# Substitutions in a nanobody against an Alicyclobacillaceae growth inhibitor

The target, a growth inhibitor from Alicyclobacillaceae: MTYKAGEIVLTVFPFADLTSRKKRPVLIVSSEPLHRDRGEYIGLMITSHEVRDSWDIEVNDWRQASLLFPSVVRVSKVFGLEDANITRKLGRMTERDLVGVLECFRKALY

The starting nanobody, numbered sequentially: QVQLQESGGGLVQAGGSLRLSCAASGNTFGIDPMGWYRQAPGKEREFVAAINDEGKTSYADSVKGRFTISRDNAKNTVYLQMNSLKPEDTAVYYCASVDLDYWGQGTQVTVSS

Predicted complex (target, then binder):
């Protein structure tokens, strides 16, 4: 199975001590060729924390994206993911929210 | 695994107050946000309030100014103080986390007119 850009997945990361795990939603922004060739994804952090500045983008349609709470994409919090990090798909970001996130992400890169 | 247990529900007169508690146990580290949903008979479950690990809160419009969410991180417990209760607040209140597999069993709140 290959998750596509715009899909939201539940991820599991070990804590620094490697004995506990943290679950969090992540927005997939990487292309299918990356996963096909490397088994990897690139994702952006989704959090319930309030917007701090213009590098955080509100998920306006969080219910339609199947998120449980009002949520924010922290564009600067970028993760490399493997299949083993992904528990399941939670939902898909709406086009209007995704466009805003991707524009902000592009600005963070160049 | 995370387990969520709600308490504090009951029957109250309109205009009264109740305080709900949600105790989280198990591997609760990194659960964020925590909060409350409610479901009235014949209606869809609706968002009520949420609080993140920085203490930031969000509320549904229907409860702003009347309900206050708070948390005690040392006890892994979230509270919902419900003031100025109305009959339309009657519902089963569920504690929940961002991980969609983590829901409490619910506690009944009934507000009589």
């Amino acid at each position: 199975m290959t998750y596509k850009a715009g899909e939201i997945v539940l991820t599991v990361f070990p804590f620094a001590d490697l004995t506990s795990r943290k679950k969090r939603p992540v927005l997939i922004v990487s292309s299918e060729p990356l996963h096909r060739d490397r088994g990897e994804y690139i994702g952006l952090m989704i959090t319930s924390h309030e917007v701090r500045d213009s590098w955080d983008i509100e998920v306006n349609d969080w219910r339609q994206a199947s998120l449980l709470f009002p949520s924010v994409v922290r564009v600067s919090k970028v993760f490399g993911l493997e299949d083993a990090n992904i528990t399941r798909k939670l939902g898909r970001m709406t086009e209007r929210d995704l466009v805003g996130v991707l524009e902000c992400f592009r600005k963070a890169l160049y | 695994q995370v387990q969520l247990q709600e308490s504090g529900g009951g029957l109250v007169q309109a205009g009264g107050s109740l305080r709900l508690s949600c105790a989280a146990s198990g591997n609760t580290f990194g659960i964020d946000p925590m909060g409350w949903y409610r479901q009235a008979p014949g209606k869809e479950r609706e968002f009520v309030a949420a609080i993140n690990d920085e203490g930031k809160t969000s509320y549904a419009d229907s409860v702003k100014g009347r309900f206050t969410i708070s948390r005690d991180n040392a006890k892994n417990t979230v509270y919902l103080q419900m003031n100025s209760l109305k009959p339309e607040d009657t519902a089963v209140y569920y504690c929940a986390s961002v991980d969609l597999d983590y829901w409490g069993q619910g506690t009944q709140v009934t507000v009589s007119s």

Nothing here is measured in a lab: every structure and outcome is a computed prediction.

## F29D

We begin with F29D, in the binder's CDR1, and this candidate is predicted to perform like the starting design. The phenylalanine has no consistent contact to lose, and the aspartate only grazes target R21. Binder D53 gains a salt bridge to target K22, without evident benefit. The starting design remains the current lead.

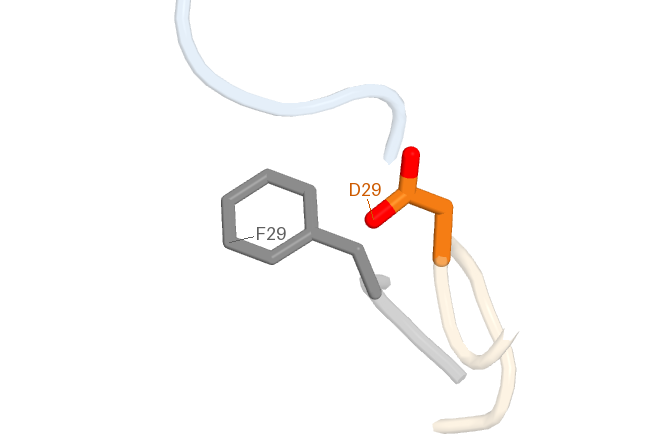
F29D with the old binder overlaid on the new pose, the old side chain gray and the new orange; target residues, blue in these close-ups, are too distant to appear. Only one of the repeated predictions is pictured each time, with dashes for its possible hydrogen bonds; the text goes by what most predictions agree on, which may be fewer bonds.

## V98D/L100Y

Carrying V98D/L100Y in CDR3, the modelled complex appears far more stable than the current lead. Both original side chains merely brush the target. Now binder D98 rests against target F69, while Y100 lies against target L10, P25, L67, L68 and L90 and hydrogen-bonds to the L68 backbone.

A broad ring with a polar tip plausibly suits that hydrophobic patch, although this candidate alone cannot divide the credit. We carry both substitutions forward.

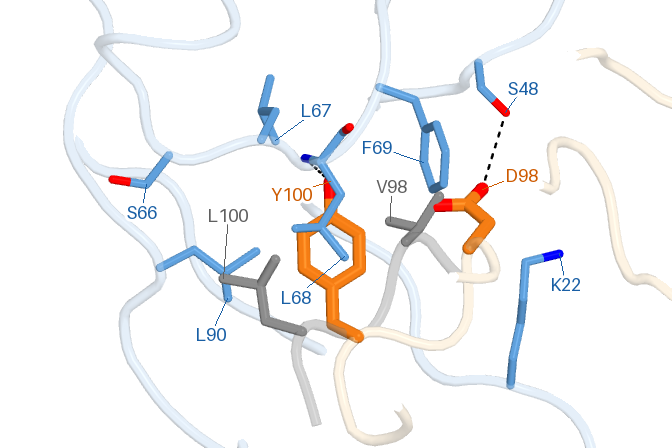
V98D/L100Y with target K22, S48, L67, L68, F69 and L90.

## G30Q

My guess, from the prediction, is that G30Q leaves binding unchanged. This CDR1 position makes a backbone hydrogen bond to target K22 with either residue, so the added side chain seems to contribute little. We keep the current lead.

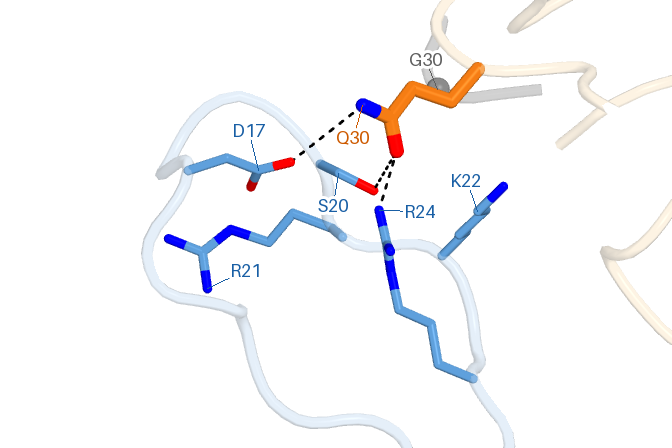
G30Q near target D17, R21, K22 and R24.

## G35Q

Think of G35Q, at the end of CDR1, as a large downgrade to predicted binding. Glycine just touches target F69, whereas glutamine presses against target L68, and the pose shifts. New contacts form, but binder Y37 loses its hydrogen bond to the L68 backbone, and binder G30 and P33 lose contacts too. I infer there is little room here, and we keep glycine.

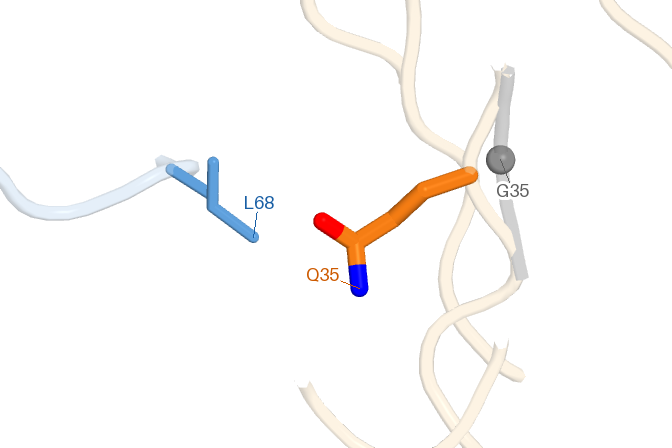
G35Q beside target L68, with the old binder overlaid on the new pose.

## Y100A

Next comes Y100A, and predicted binding worsens sharply. Alanine only skims target L68 and R88, giving up the tyrosine's hydrophobic contacts and hydrogen bond. Fresh CDR2 contacts do not compensate. This isolates the binder's Y100 side chain as a major contributor, and it stays.

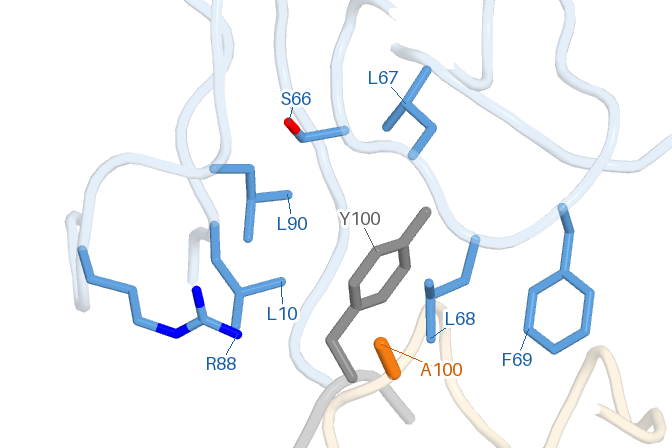
Y100A with target L10, L67, L68, R88 and L90.

## D32Y/K56I

We assess D32Y/K56I, and the binder is predicted to match the current lead. In CDR1, position 32 trades a hydrogen bond to target H49 for contact with target K22 and a hydrogen bond to the neighboring K23 backbone. In CDR2, isoleucine lies against target E50, as lysine does. The substitutions could each be neutral or could cancel; neither is kept.

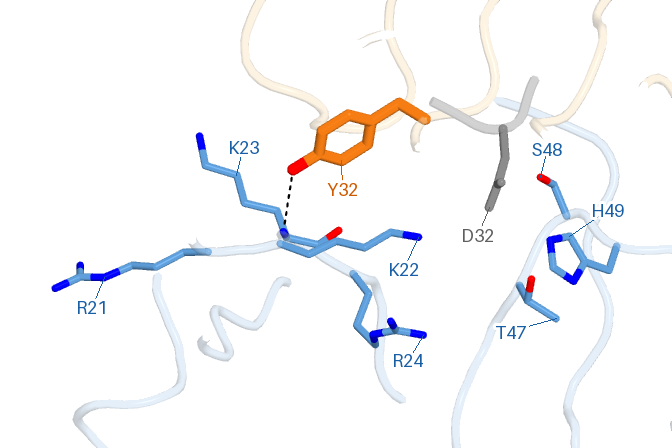
D32Y with target K22, K23, S48 and H49.

## G35T

With G35T, the predicted complex looks far less stable than the current lead. Glycine's light touch on target F69 becomes a light touch on target L68, and the binder adopts a different pose. Even threonine, smaller than glutamine, appears too much for this space. Glycine stays.

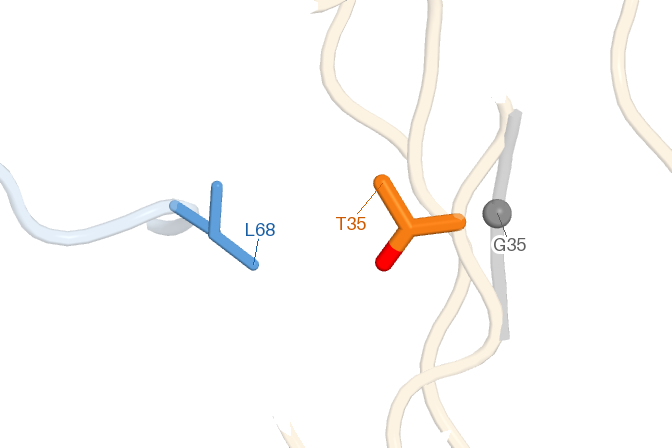
G35T beside target L68, with the old binder overlaid on the new pose.

## G30L

I expect G30L to leave binding about where it is. The backbone hydrogen bond to target K22 disappears, and leucine finds no lasting partner. Other contacts come and go, with binder D99 gaining a salt bridge to target K23. Position 30 seems tolerant, and the current lead stands.

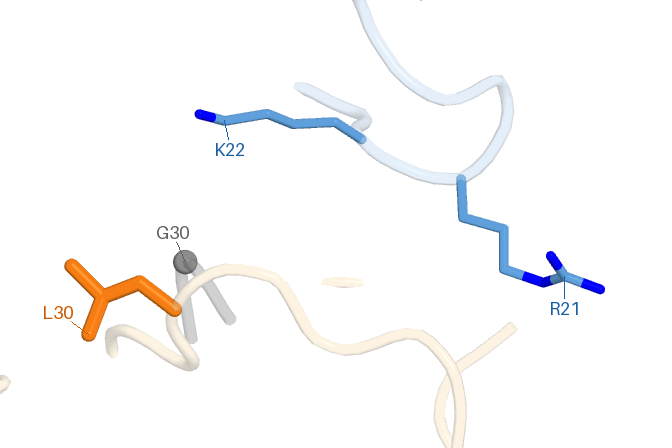
G30L near target R21 and K22.

## D53K/Y100D

Count D53K/Y100D as a downgrade to predicted binding. In CDR2, position 53 goes from grazing target H49 to having no regular contact. In CDR3, aspartate only brushes target L10 and R88. A short, charged side chain probably suits that hydrophobic patch poorly, but we cannot separate the two effects. Both are dropped.

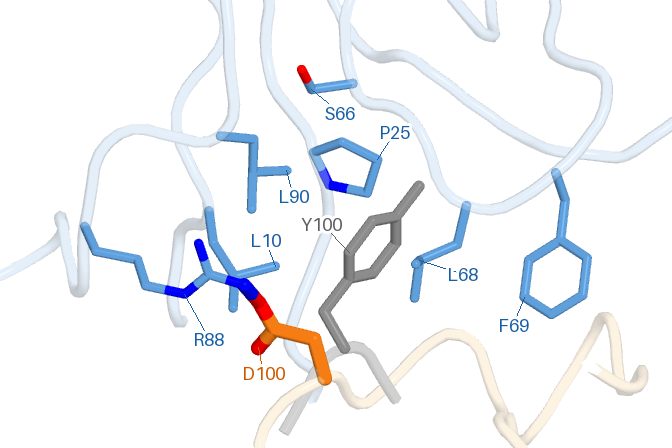
Y100D with target L10, P25, L68, R88 and L90.

## E54S

Now consider E54S, in CDR2: predicted binding improves. The binder's glutamate sits close to target E50, negative beside negative. Serine hydrogen-bonds to E50 instead, and so does binder N52, although binder D32 and K56 lose contacts. Replacing repulsion with a hydrogen bond is the likely explanation. This becomes the current lead.

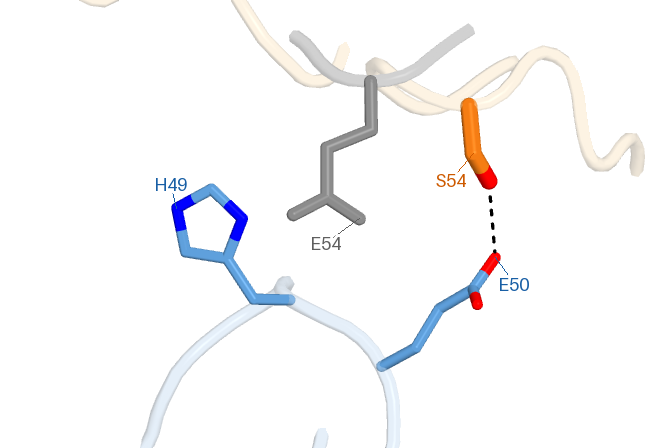
E54S with target H49 and E50.

## K56L

When we assess K56L, the binder is predicted to underperform the current lead. Lysine only just reaches target E50, and leucine makes no stable contact. Perhaps a positive charge helps near that glutamate, but the earlier isoleucine candidate shows no net loss, so the contacts leave this unresolved. We keep lysine.

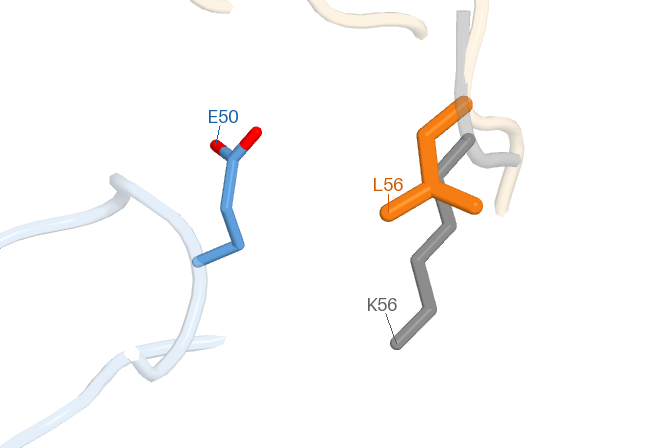
K56L near target E50.

## Y100R

Carrying Y100R, the computed complex appears much less stable than the current lead. Of the tyrosine's partners, arginine retains only target L68, without the backbone hydrogen bond. Binder N52 also lets go of target E50. Length apparently cannot replace the ring, and a charge is probably unwelcome among these leucines. Tyrosine stays.

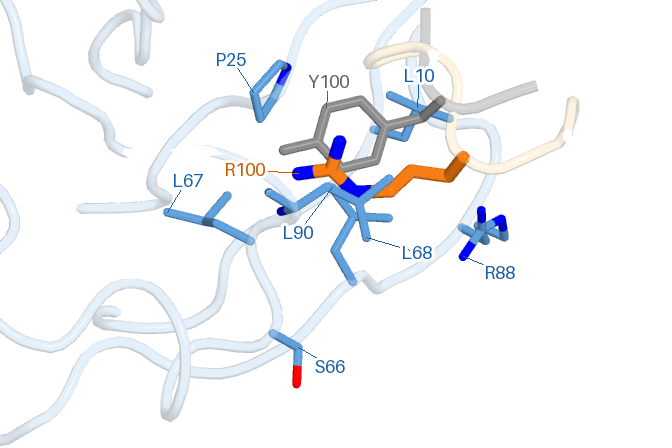
Y100R with target L10, P25, L67, L68, R88 and L90.

## D32Y

My reading of the prediction is that D32Y, on its own, strengthens binding. The aspartate grazes target K22 and the tyrosine grazes target H49, so direct contact explains little. Around it, binder P33 leaves target F69 and settles against H49, while binder D53 both touches and hydrogen-bonds to that histidine.

The benefit may therefore be indirect. The earlier, neutral D32Y candidate also has K56I and lacks E54S, so context may matter. We adopt this one as the current lead.

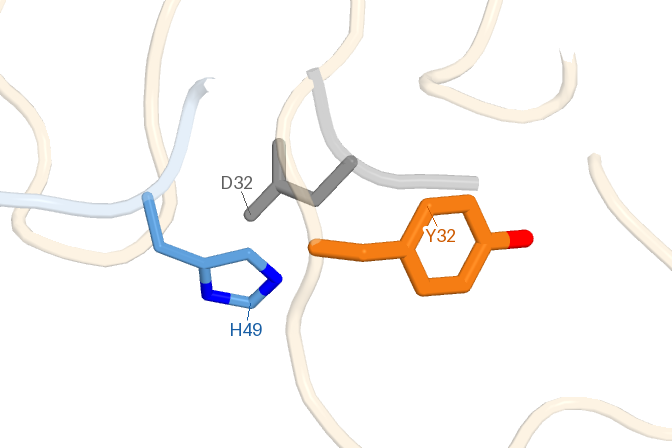
D32Y beside target H49.

## A50L

Think of A50L, in CDR2, as a major downgrade to expected binding. Alanine already sits against target F69, and leucine extends to target P70 as well. Binder Y37 and F47 gain contacts there, but binder S58 loses P70 and Y100 loses target K23. The extra bulk may unsettle a close fit, so we keep alanine.

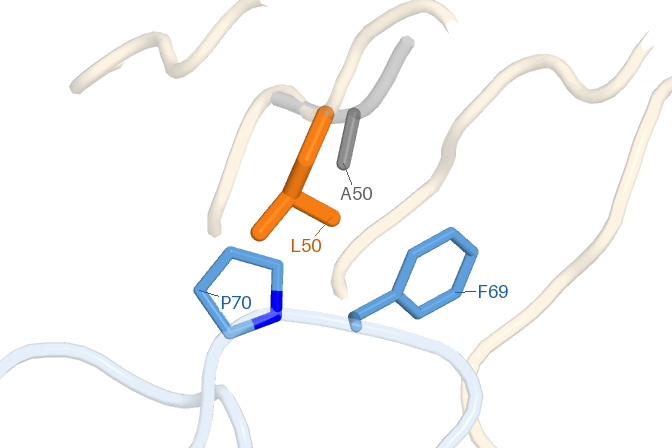
A50L against target F69 and P70.

## N52R

The substitution here is N52R, in CDR2, and predicted binding worsens. Asparagine hydrogen-bonds to target E50; arginine forms salt bridges with target E50 and E58 and hydrogen-bonds to the target's P70 backbone. That sounds attractive, but binder P33 and D53 no longer nestle against target H49, and D53 loses its bond to the E50 backbone. Those losses may outweigh the salt bridges. Asparagine stays.

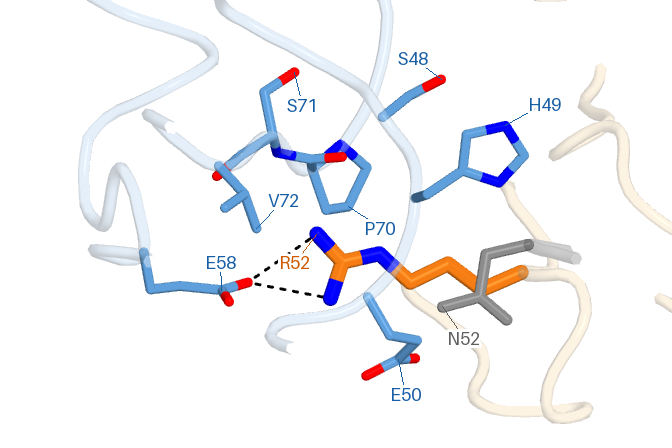
N52R with target H49, E50, E58 and P70.

## D53E/Y100L

We assess D53E/Y100L, and the binder is predicted to fall far short of the current lead. Glutamate preserves the aspartate's contacts with target H49 and E50. Leucine keeps only its contact with target L68, and the hydrogen bonds from binder 99 and 100 to the target's K23 backbone disappear. Though not isolated, the leucine is the likelier cause, suggesting that hydrophobicity alone is insufficient. Neither is kept.

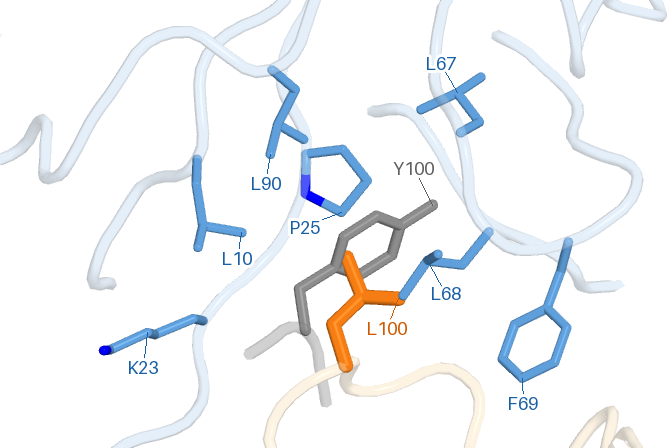
Y100L with target L10, K23, P25, L67, L68 and L90.

## Y100A

With Y100A in this background, the modelled complex appears far less stable than the current lead. Alanine holds no consistent target contact, and the losses spread: binder S54 releases target E50, and binder D98 loses its salt bridge to target K22. The tyrosine seems to anchor the wider interface, and we retain it.

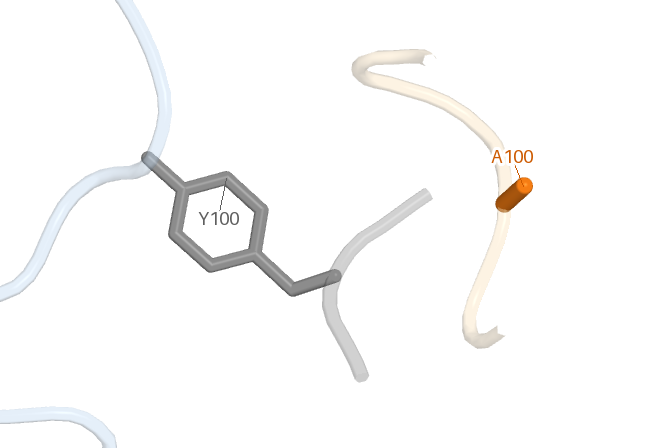
Y100A with the old binder overlaid on the new pose and no target residue near enough to draw.

## What this target wants

The best design overall carries D32Y/E54S/V98D/Y100 in its substituted positions, the last arising from L100Y. It is predicted to bind far better than the start, with a confidently modelled interface.

Its sequence is: QVQLQESGGGLVQAGGSLRLSCAASGNTFGIYPMGWYRQAPGKEREFVAAINDSGKTSYADSVKGRFTISRDNAKNTVYLQMNSLKPEDTAVYYCASDDYDYWGQGTQVTVSS

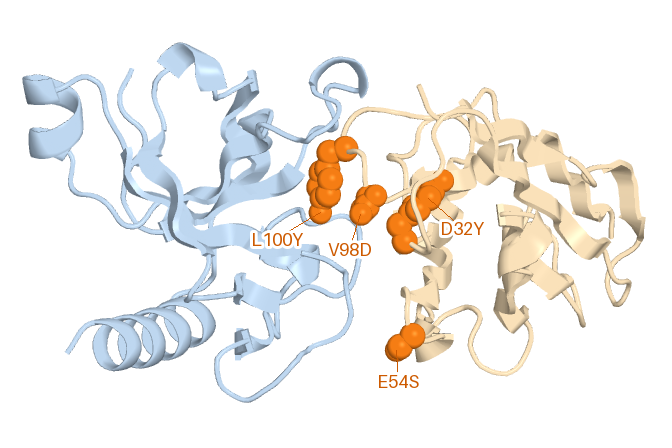
The whole final complex, target pale blue and binder pale orange, with side chains that differ from the start as orange spheres.

Above all, the predictions favor tyrosine at binder position 100, covering target L10, P25, L67, L68 and L90 while hydrogen-bonding to the target backbone. Around it, acidic binder residues meet basic ones: D98 pairs with target K22, and D101 with target R88. The framework aromatics also take part, Y37 and W103 against target L68 and F47 against target W62 and R63, though none is varied here.

Opposite target H49 and E50, the predictions favor compact hydrogen-bonding side chains, namely binder N52, D53 and S54, with P33 against the histidine. They also favor keeping binder K56 and including Y32, for less certain reasons. Binder positions 29 and 30 appear tolerant.

What they disfavor is a negative charge at binder 54, arginine at 52, extra bulk at 35 or 50 near target L68 and F69, and every replacement tried for Y100.